The starting design is a nanobody against a cyclophilin-like domain-containing protein from Sphingomonas oleivorans. Structures and binding outcomes alike come from computer models of the interface, and none is measured.

Target: MTMNIIVDGTPVKAVLEDNPTSRDFVALLPMTVQFEDFAGREKISHLAPRRLSTEGRTTDYAANVWDITYYVPWGNIAIFYKGYEPSRDLIKMGRIVSGQQALMRSGSFSARIERAD

Starting nanobody: QVQLVESGGGSVQAGGSLRLSCAASGSTSSIETMAWFRQAPGKGREGVAVISDRTYVEDAVKGRFTISQDNAKNTLYLQMNSLKPEDTAMYYCAAILEDDDYSGSGTDDYYQYWGQGTQVTVSS

A model of the two together, with the target as the first chain:
């Protein structure tokens, strides 16, 4: 599964895992979301009140740079652009494969997410 | 098993402040995540703030509400500043335990333990 995150007309390409969480997310597409910076490490977007499946969660996942993840306790997408942090509350959904510099904007920004493959 | 008891609710004028507390007892060493939710009359229950290895606050209260926790006393707090009439709701403390599987596929509530709630009323 592949998708585009479109920021001001610029596509950021991502490949998604084939897991229950990613499948639930793809079923919501297309959608327009707001991204904001969290802790100088990740870009986050709230899905609440929508909740994704947590089947297949592990307790030892550490997010790599440009991983796309789901944070279960708040129900948000988190895209990491620095470091990683082992967390049992994160589920890997996929990763950015190109265009990632479009996400490195200050402040909040709007993006359209749509299926690409 | 965990029991959660909220306190600190009450009535205030718009612009005022309140501090909510949630005392956790029982198997508290197993708590992974704690959160505050609220429910206004005739509306669904919505998340306000969550604390685990991260802290998140809903957009409508960002900059006004602060979630914090005293690990030594197993107490969760919600400092509520610059209160508005739309903040009027029953506020609930909720928890997820460390070793519980998140059950369910899809959209079910992930929080297994809930307090009875404390009322916050903000008059204009």
């Amino acid at each position: 599964m592949t998708m585009n995150i479109i920021v001001d007309g610029t596509p950021v390409k991502a490949v998604l895992e084939d897991n229950p969480t990613s499948r639930d997310f793809v079923a919501l597409l297309p959608m327009t979301v707001q991204f904001e910076d969290f802790a100088g490490r990740e870009k986050i977007s709230h899905l609440a009140p929508r909740r994704l499946s947590t089947e297949g969660r592990t307790t030892d996942y550490a997010a790599n740079v440009w991983d796309i993840t789901y944070y279960v306790p708040w129900g948000n997408i988190a895209i990491f652009y620095k470091g990683y942090e082992p967390s049992r509350d994160l589920i890997k959904m996929g990763r950015i494969v190109s265009g990632q510099q479009a996400l490195m904007r200050s402040g909040s920004f709007s993006a359209r997410i749509e299926r690409a493959d | 098993q965990v029991q959660l008891v909220e306190s600190g609710g009450g009535s205030v004028q718009a612009g005022g402040s309140l501090r909510l507390s949630c005392a956790a007892s029982g198997s508290t060493s197993s708590i992974e995540t704690m959160a505050w939710f609220r429910q206004a009359p005739g509306k669904g229950r919505e998340g306000v703030a969550v604390i685990s290895d991260r802290t998140y606050v809903e957009d409508a209260v960002k900059g006004r509400f602060t979630i914090s926790q005293d690990n030594a006393k197993n107490t969760l707090y919600l400092q509520m500043n610059s209160l508005k009439p739309e903040d009027t709701a029953m506020y609930y403390c909720a928890a997820i335990l460390e070793d519980d599987d998140y059950s369910g596929s899809g959209t079910d509530d992930y929080y297994q333990y809930w307090g009875q709630g404390t009322q916050v009323t903000v008059s204009s």

Numbering is sequential along each chain. The binder's CDR2 lies across an aromatic patch, with Y56 against target F38, Y71 and W74, and R54 in a salt bridge with target E42. In CDR3, Y102 and Y110 rest near target T54 and V72. E32 in CDR1 and E98 in CDR3 meet the target loop carrying R88 and D89. Substitutions are all in the binder, each made on the best design so far, called the template.

## Variant 1: positions 53, 100 and 105

D53→E, D100→T and S105→G together lower predicted affinity. Binder D53 hydrogen-bonds to target S87 in the template, while the other two positions have little or no contact. A longer acid might disturb that bond, but the variant cannot be placed reliably, so the cause is open.

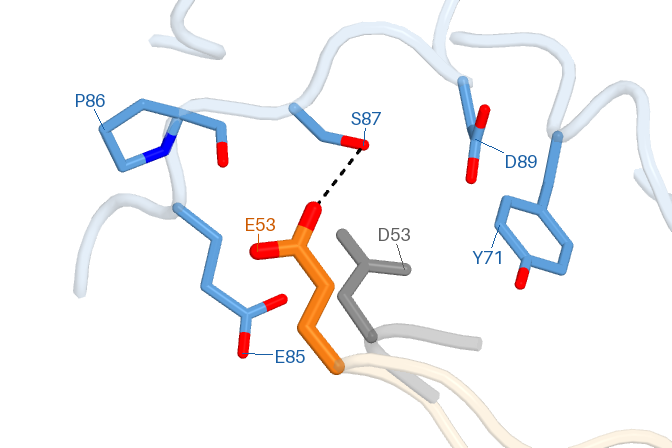
D53→E near target Y71, S87 and D89, with the old side chain gray, the new one orange and target residues blue. The close-ups each come from a single predicted structure, whose polar contacts are dashed; a bond that most other predictions lack is treated as absent in the text.

## Variant 2: positions 54 and 110

R54→I with Y110→M is predicted to impair binding, and its placement is uncertain. Isoleucine cannot keep binder R54's salt bridge to target E42. Methionine lacks the hydroxyl with which binder Y110 can bond to target Y70 and the L52 backbone. Either loss could matter.

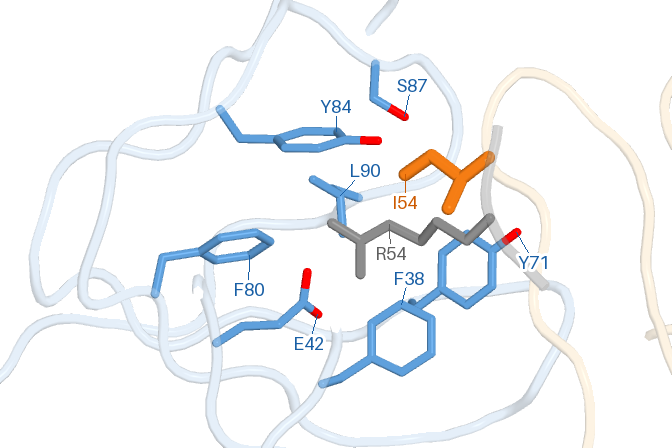
R54→I among target F38, E42, Y71 and L90.

## Variant 3: positions 98, 107 and 111

The combination of E98→D, T107→I and Y111→E ranks lower. In the template, binder E98 lies against target R88, Y111 hydrogen-bonds to the backbone of target P73, and T107 has no stable partner. Glutamate would be a poor donor to a backbone carbonyl, though no dependable model confirms this explanation.

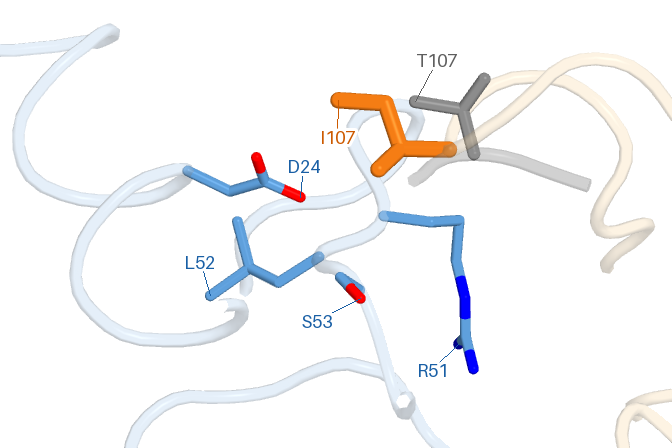
T107→I near target R51, L52 and S53.

## Variant 4: positions 56 and 98

Y56→F and E98→Y leave predicted affinity about unchanged. Binder F56 keeps the packing against target F38, I44, Y71 and W74 but gives up the hydrogen bond to N76. Binder Y98 still lies against target R88, without the backbone hydrogen bond. Both bonds seem dispensable, unless opposing effects cancel. The template stays.

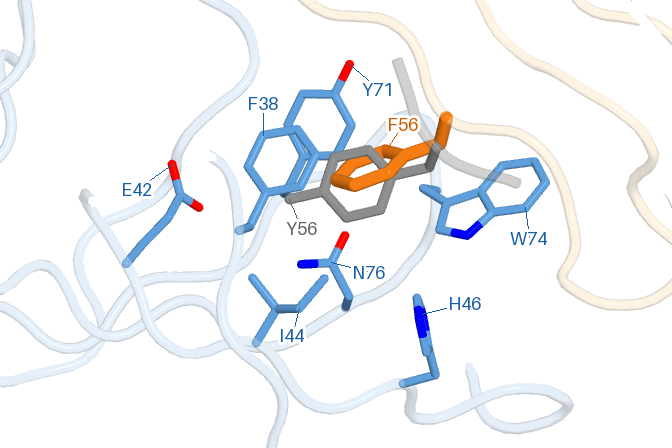
Y56→F beside target F38, I44, Y71, W74 and N76.

## Variant 5: position 57

V57→W alone brings a predicted loss. Binder V57 only grazes target W74, and the variant has no well-defined bound position. The bulky indole may fit poorly here, but the contacts do not show why.

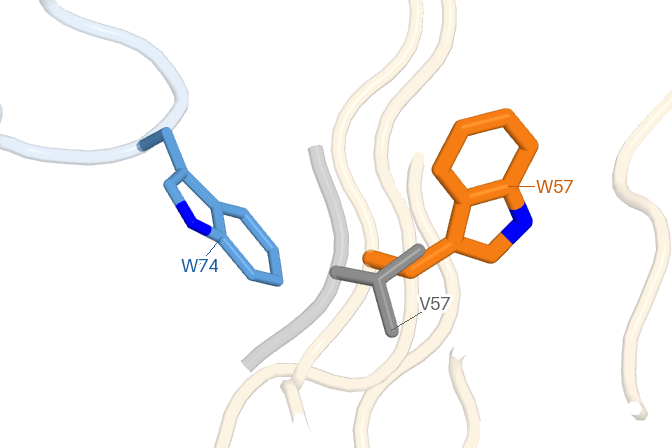
V57→W next to target W74.

## Variant 6: positions 56 and 106

With Y56→R and G106→L, the nanobody is predicted to bind more weakly. Arginine puts a flexible, charged chain where a ring lay against the target's aromatic patch. Leucine adds bulk to a binder glycine that skims target R51. No reliable structure emerges to separate these possible costs.

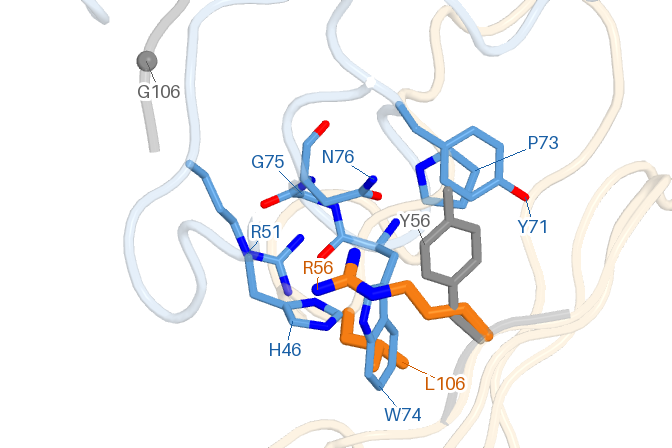
Y56→R and G106→L laid onto the template's pose, near target R51, Y71, W74 and N76.

## Variant 7: positions 50 and 107

V50→F plus T107→R ranks lower, without a trustworthy docking. Binder V50 already sits against target W74, so phenylalanine may crowd it. Arginine at binder position 107 could also be repelled by target R51. The starting design remains the template.

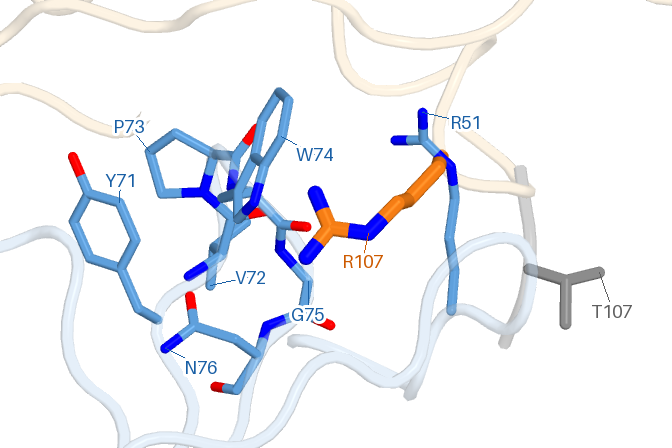
T107→R laid onto the template's pose, with target R51, V72, P73 and W74.

## Variant 8: positions 32 and 57

E32→R and V57→Y yield a predicted gain. Binder E32 sat close to the like-charged target D89, and R32 now forms a salt bridge with it, despite nearby target R57 and R88. Binder Y57, like the valine, only brushes target W74. The charge reversal is the likelier cause, though it is not tested alone. Elsewhere, hydrogen bonds from binder D53 to target S87 and binder Y56 to target N76 disappear. Both substitutions enter the template.

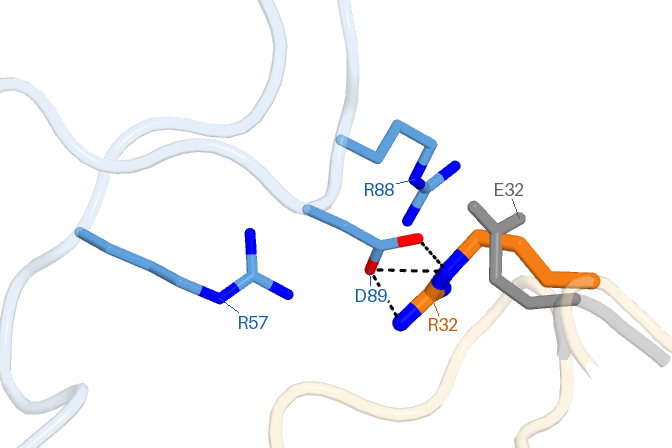
E32→R facing target R57, R88 and D89.

## Variant 9: positions 102, 105 and 107

Predicted affinity is higher with Y102→V, S105→G and T107→D. Binder Y102 packed against target T54, R57 and V72 and hydrogen-bonded to D89; V102 instead makes backbone hydrogen bonds with target S53 and T54. Binder G105, previously unengaged as serine, pairs backbone to backbone with target R51. Binder D107 bonds to the backbone of target P49 and forms a salt bridge with R51, which threonine hardly reached.

Smaller side chains and a complementary charge appear to let CDR3 settle along this target loop. No one substitution can take the credit, and all three carry forward.

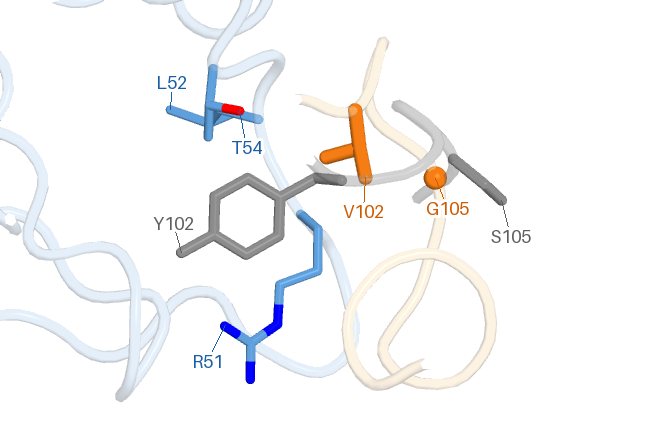
Y102→V and S105→G by target R51, L52 and T54, with the old binder laid onto the new pose.

## Variant 10: positions 53 and 96

D53→E with I96→V causes a large predicted loss. In this template, binder D53 hydrogen-bonds to target Y71 and S87. E53 keeps S87, loses Y71 and presses against the like-charged D89, suggesting that the extra length is unwelcome. Binder position 96 has no lasting contact either way. CDR3 also loses contacts with target T54, E55 and R57.

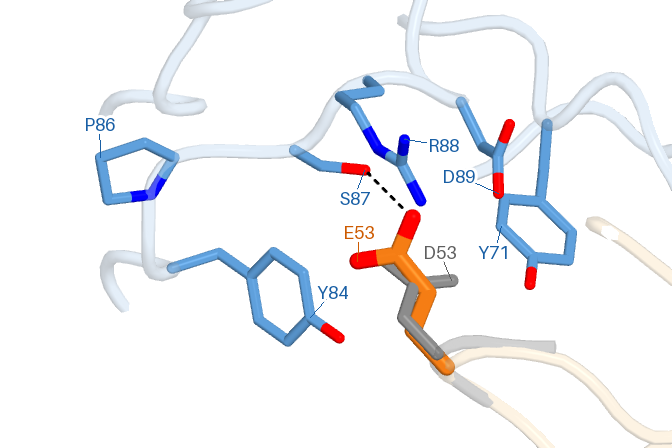
D53→E among target Y71, Y84, S87 and D89.

## Variant 11: positions 53, 55 and 98

D53→E, T55→A and E98→D rank far lower, and the complex cannot be modelled with confidence. Binder T55 and E98 touch target F38 and R88 only lightly in the template. Suspicion therefore falls again on lengthening binder D53, without proof.

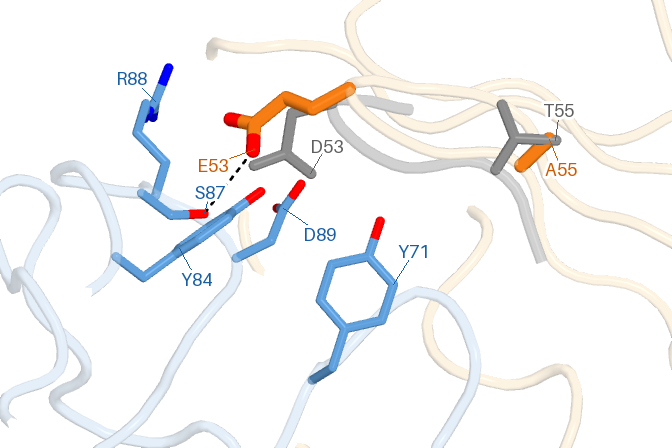
D53→E and T55→A, with target Y71, Y84, S87, R88 and D89.

## Variant 12: positions 52 and 54

Predicted affinity falls sharply with S52→G and R54→G, and no clear binding mode remains. Glycines cannot supply binder S52's hydrogen bond to target D89, or binder R54's salt bridge to target E42 and packing against F38, Y71 and Y84. They may also loosen CDR2.

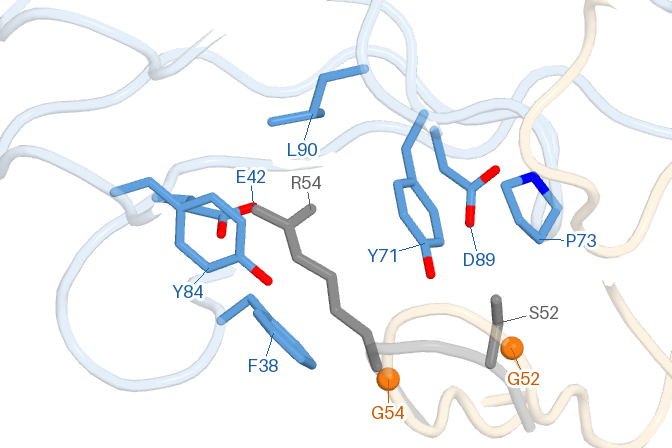
S52→G and R54→G laid onto the template's pose, near target F38, E42, Y71 and D89.

## Variant 13: positions 58 and 100

E58→L and D100→T are predicted to weaken binding greatly. Binder E58 packed against target W74, which leucine scarcely reaches despite being more hydrophobic. Binder T100 loses the backbone hydrogen bond D100 made to target R57. Backbone bonds from binder R54 to target Y71 and binder D107 to target P49 also go, hinting at a wider shift.

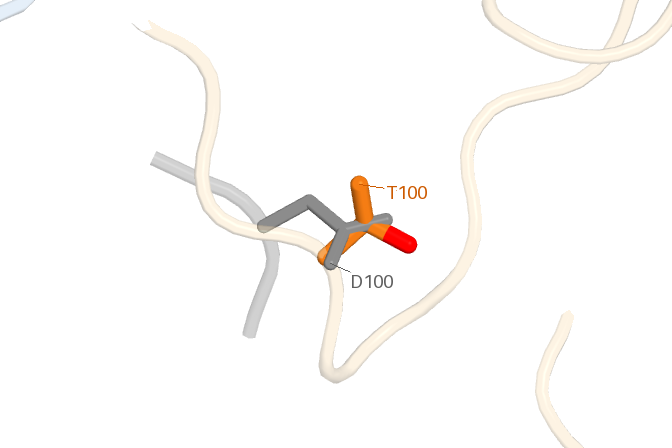
D100→T with the old binder laid onto the new pose and no target residue close enough to draw.

## Variant 14: positions 96 and 100

Pairing I96→V with D100→T is predicted to improve binding. Binder V96 remains without a stable partner, and T100 keeps the backbone hydrogen bond to target R57. Binder Y56 gains packing on target N76, while binder D101 loses contacts with target T54, E55 and G56. These changes do not explain the gain.

Both substitutions join the template. Each appeared earlier in a large predicted loss, which points to their partners, D53→E and E58→L, as the likelier culprits.

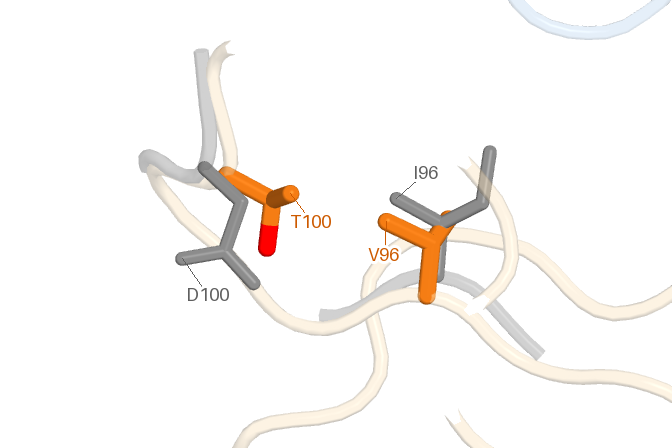
I96→V and D100→T, with no target residue close enough to draw.

## Variant 15: position 56

With Y56→H alone, the nanobody is predicted to bind more tightly. Binder H56 keeps the packing against target F38, Y71 and W74, but drops the tyrosine's contacts with I44 and N76 and its hydrogen bond to E42. Binder S52 gains contact with target P73. Together with the phenylalanine and arginine variants, this suggests that a ring matters more than a hydroxyl, and that a compact one may sit more easily. The substitution is kept.

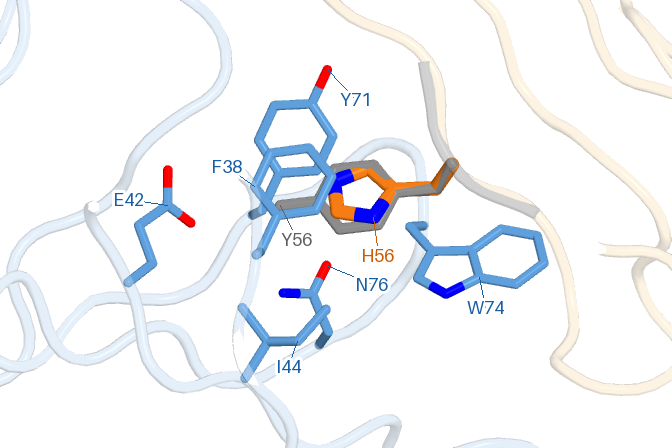
Y56→H beside target F38, E42, Y71 and W74.

## The resulting design

Variant 15 is the best overall, ranking far higher than the start with a confidently modelled interface. It carries E32→R, Y56→H, V57→Y, I96→V, D100→T, Y102→V, S105→G and T107→D.

Final nanobody: QVQLVESGGGSVQAGGSLRLSCAASGSTSSIRTMAWFRQAPGKGREGVAVISDRTHYEDAVKGRFTISQDNAKNTLYLQMNSLKPEDTAMYYCAAVLEDTDVSGGGDDDYYQYWGQGTQVTVSS

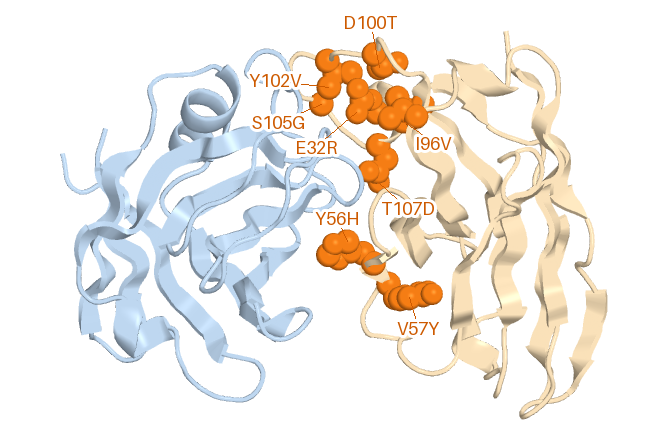
The whole final complex, with the target pale blue, the binder pale orange and the side chains that differ from the start as orange spheres.

## What this target wants

Against the target's F38, Y71 and W74 patch, the predictions favor a ring at binder position 56, with histidine preferred to tyrosine. Around it, they favor retaining binder V50 and E58 against target W74, S52 for target D89, and the short D53 for target Y71, Y84 and S87.

The favored charges are complementary: binder R32 with target D89, binder R54 with target E42, and binder D107 with target R51. Along the target's R51 to T54 loop, the models favor compact V102 and G105 in the binder, bonding through backbone, with Y110 and Y111 retained beside target V72 and P73.

The predictions disfavor tryptophan at binder position 57 and, less directly, glutamate at 53 and leucine at 58. Stripping binder R54, placing arginine at 56 or 107, and enlarging V50 also merit caution, although each was tried only alongside another substitution.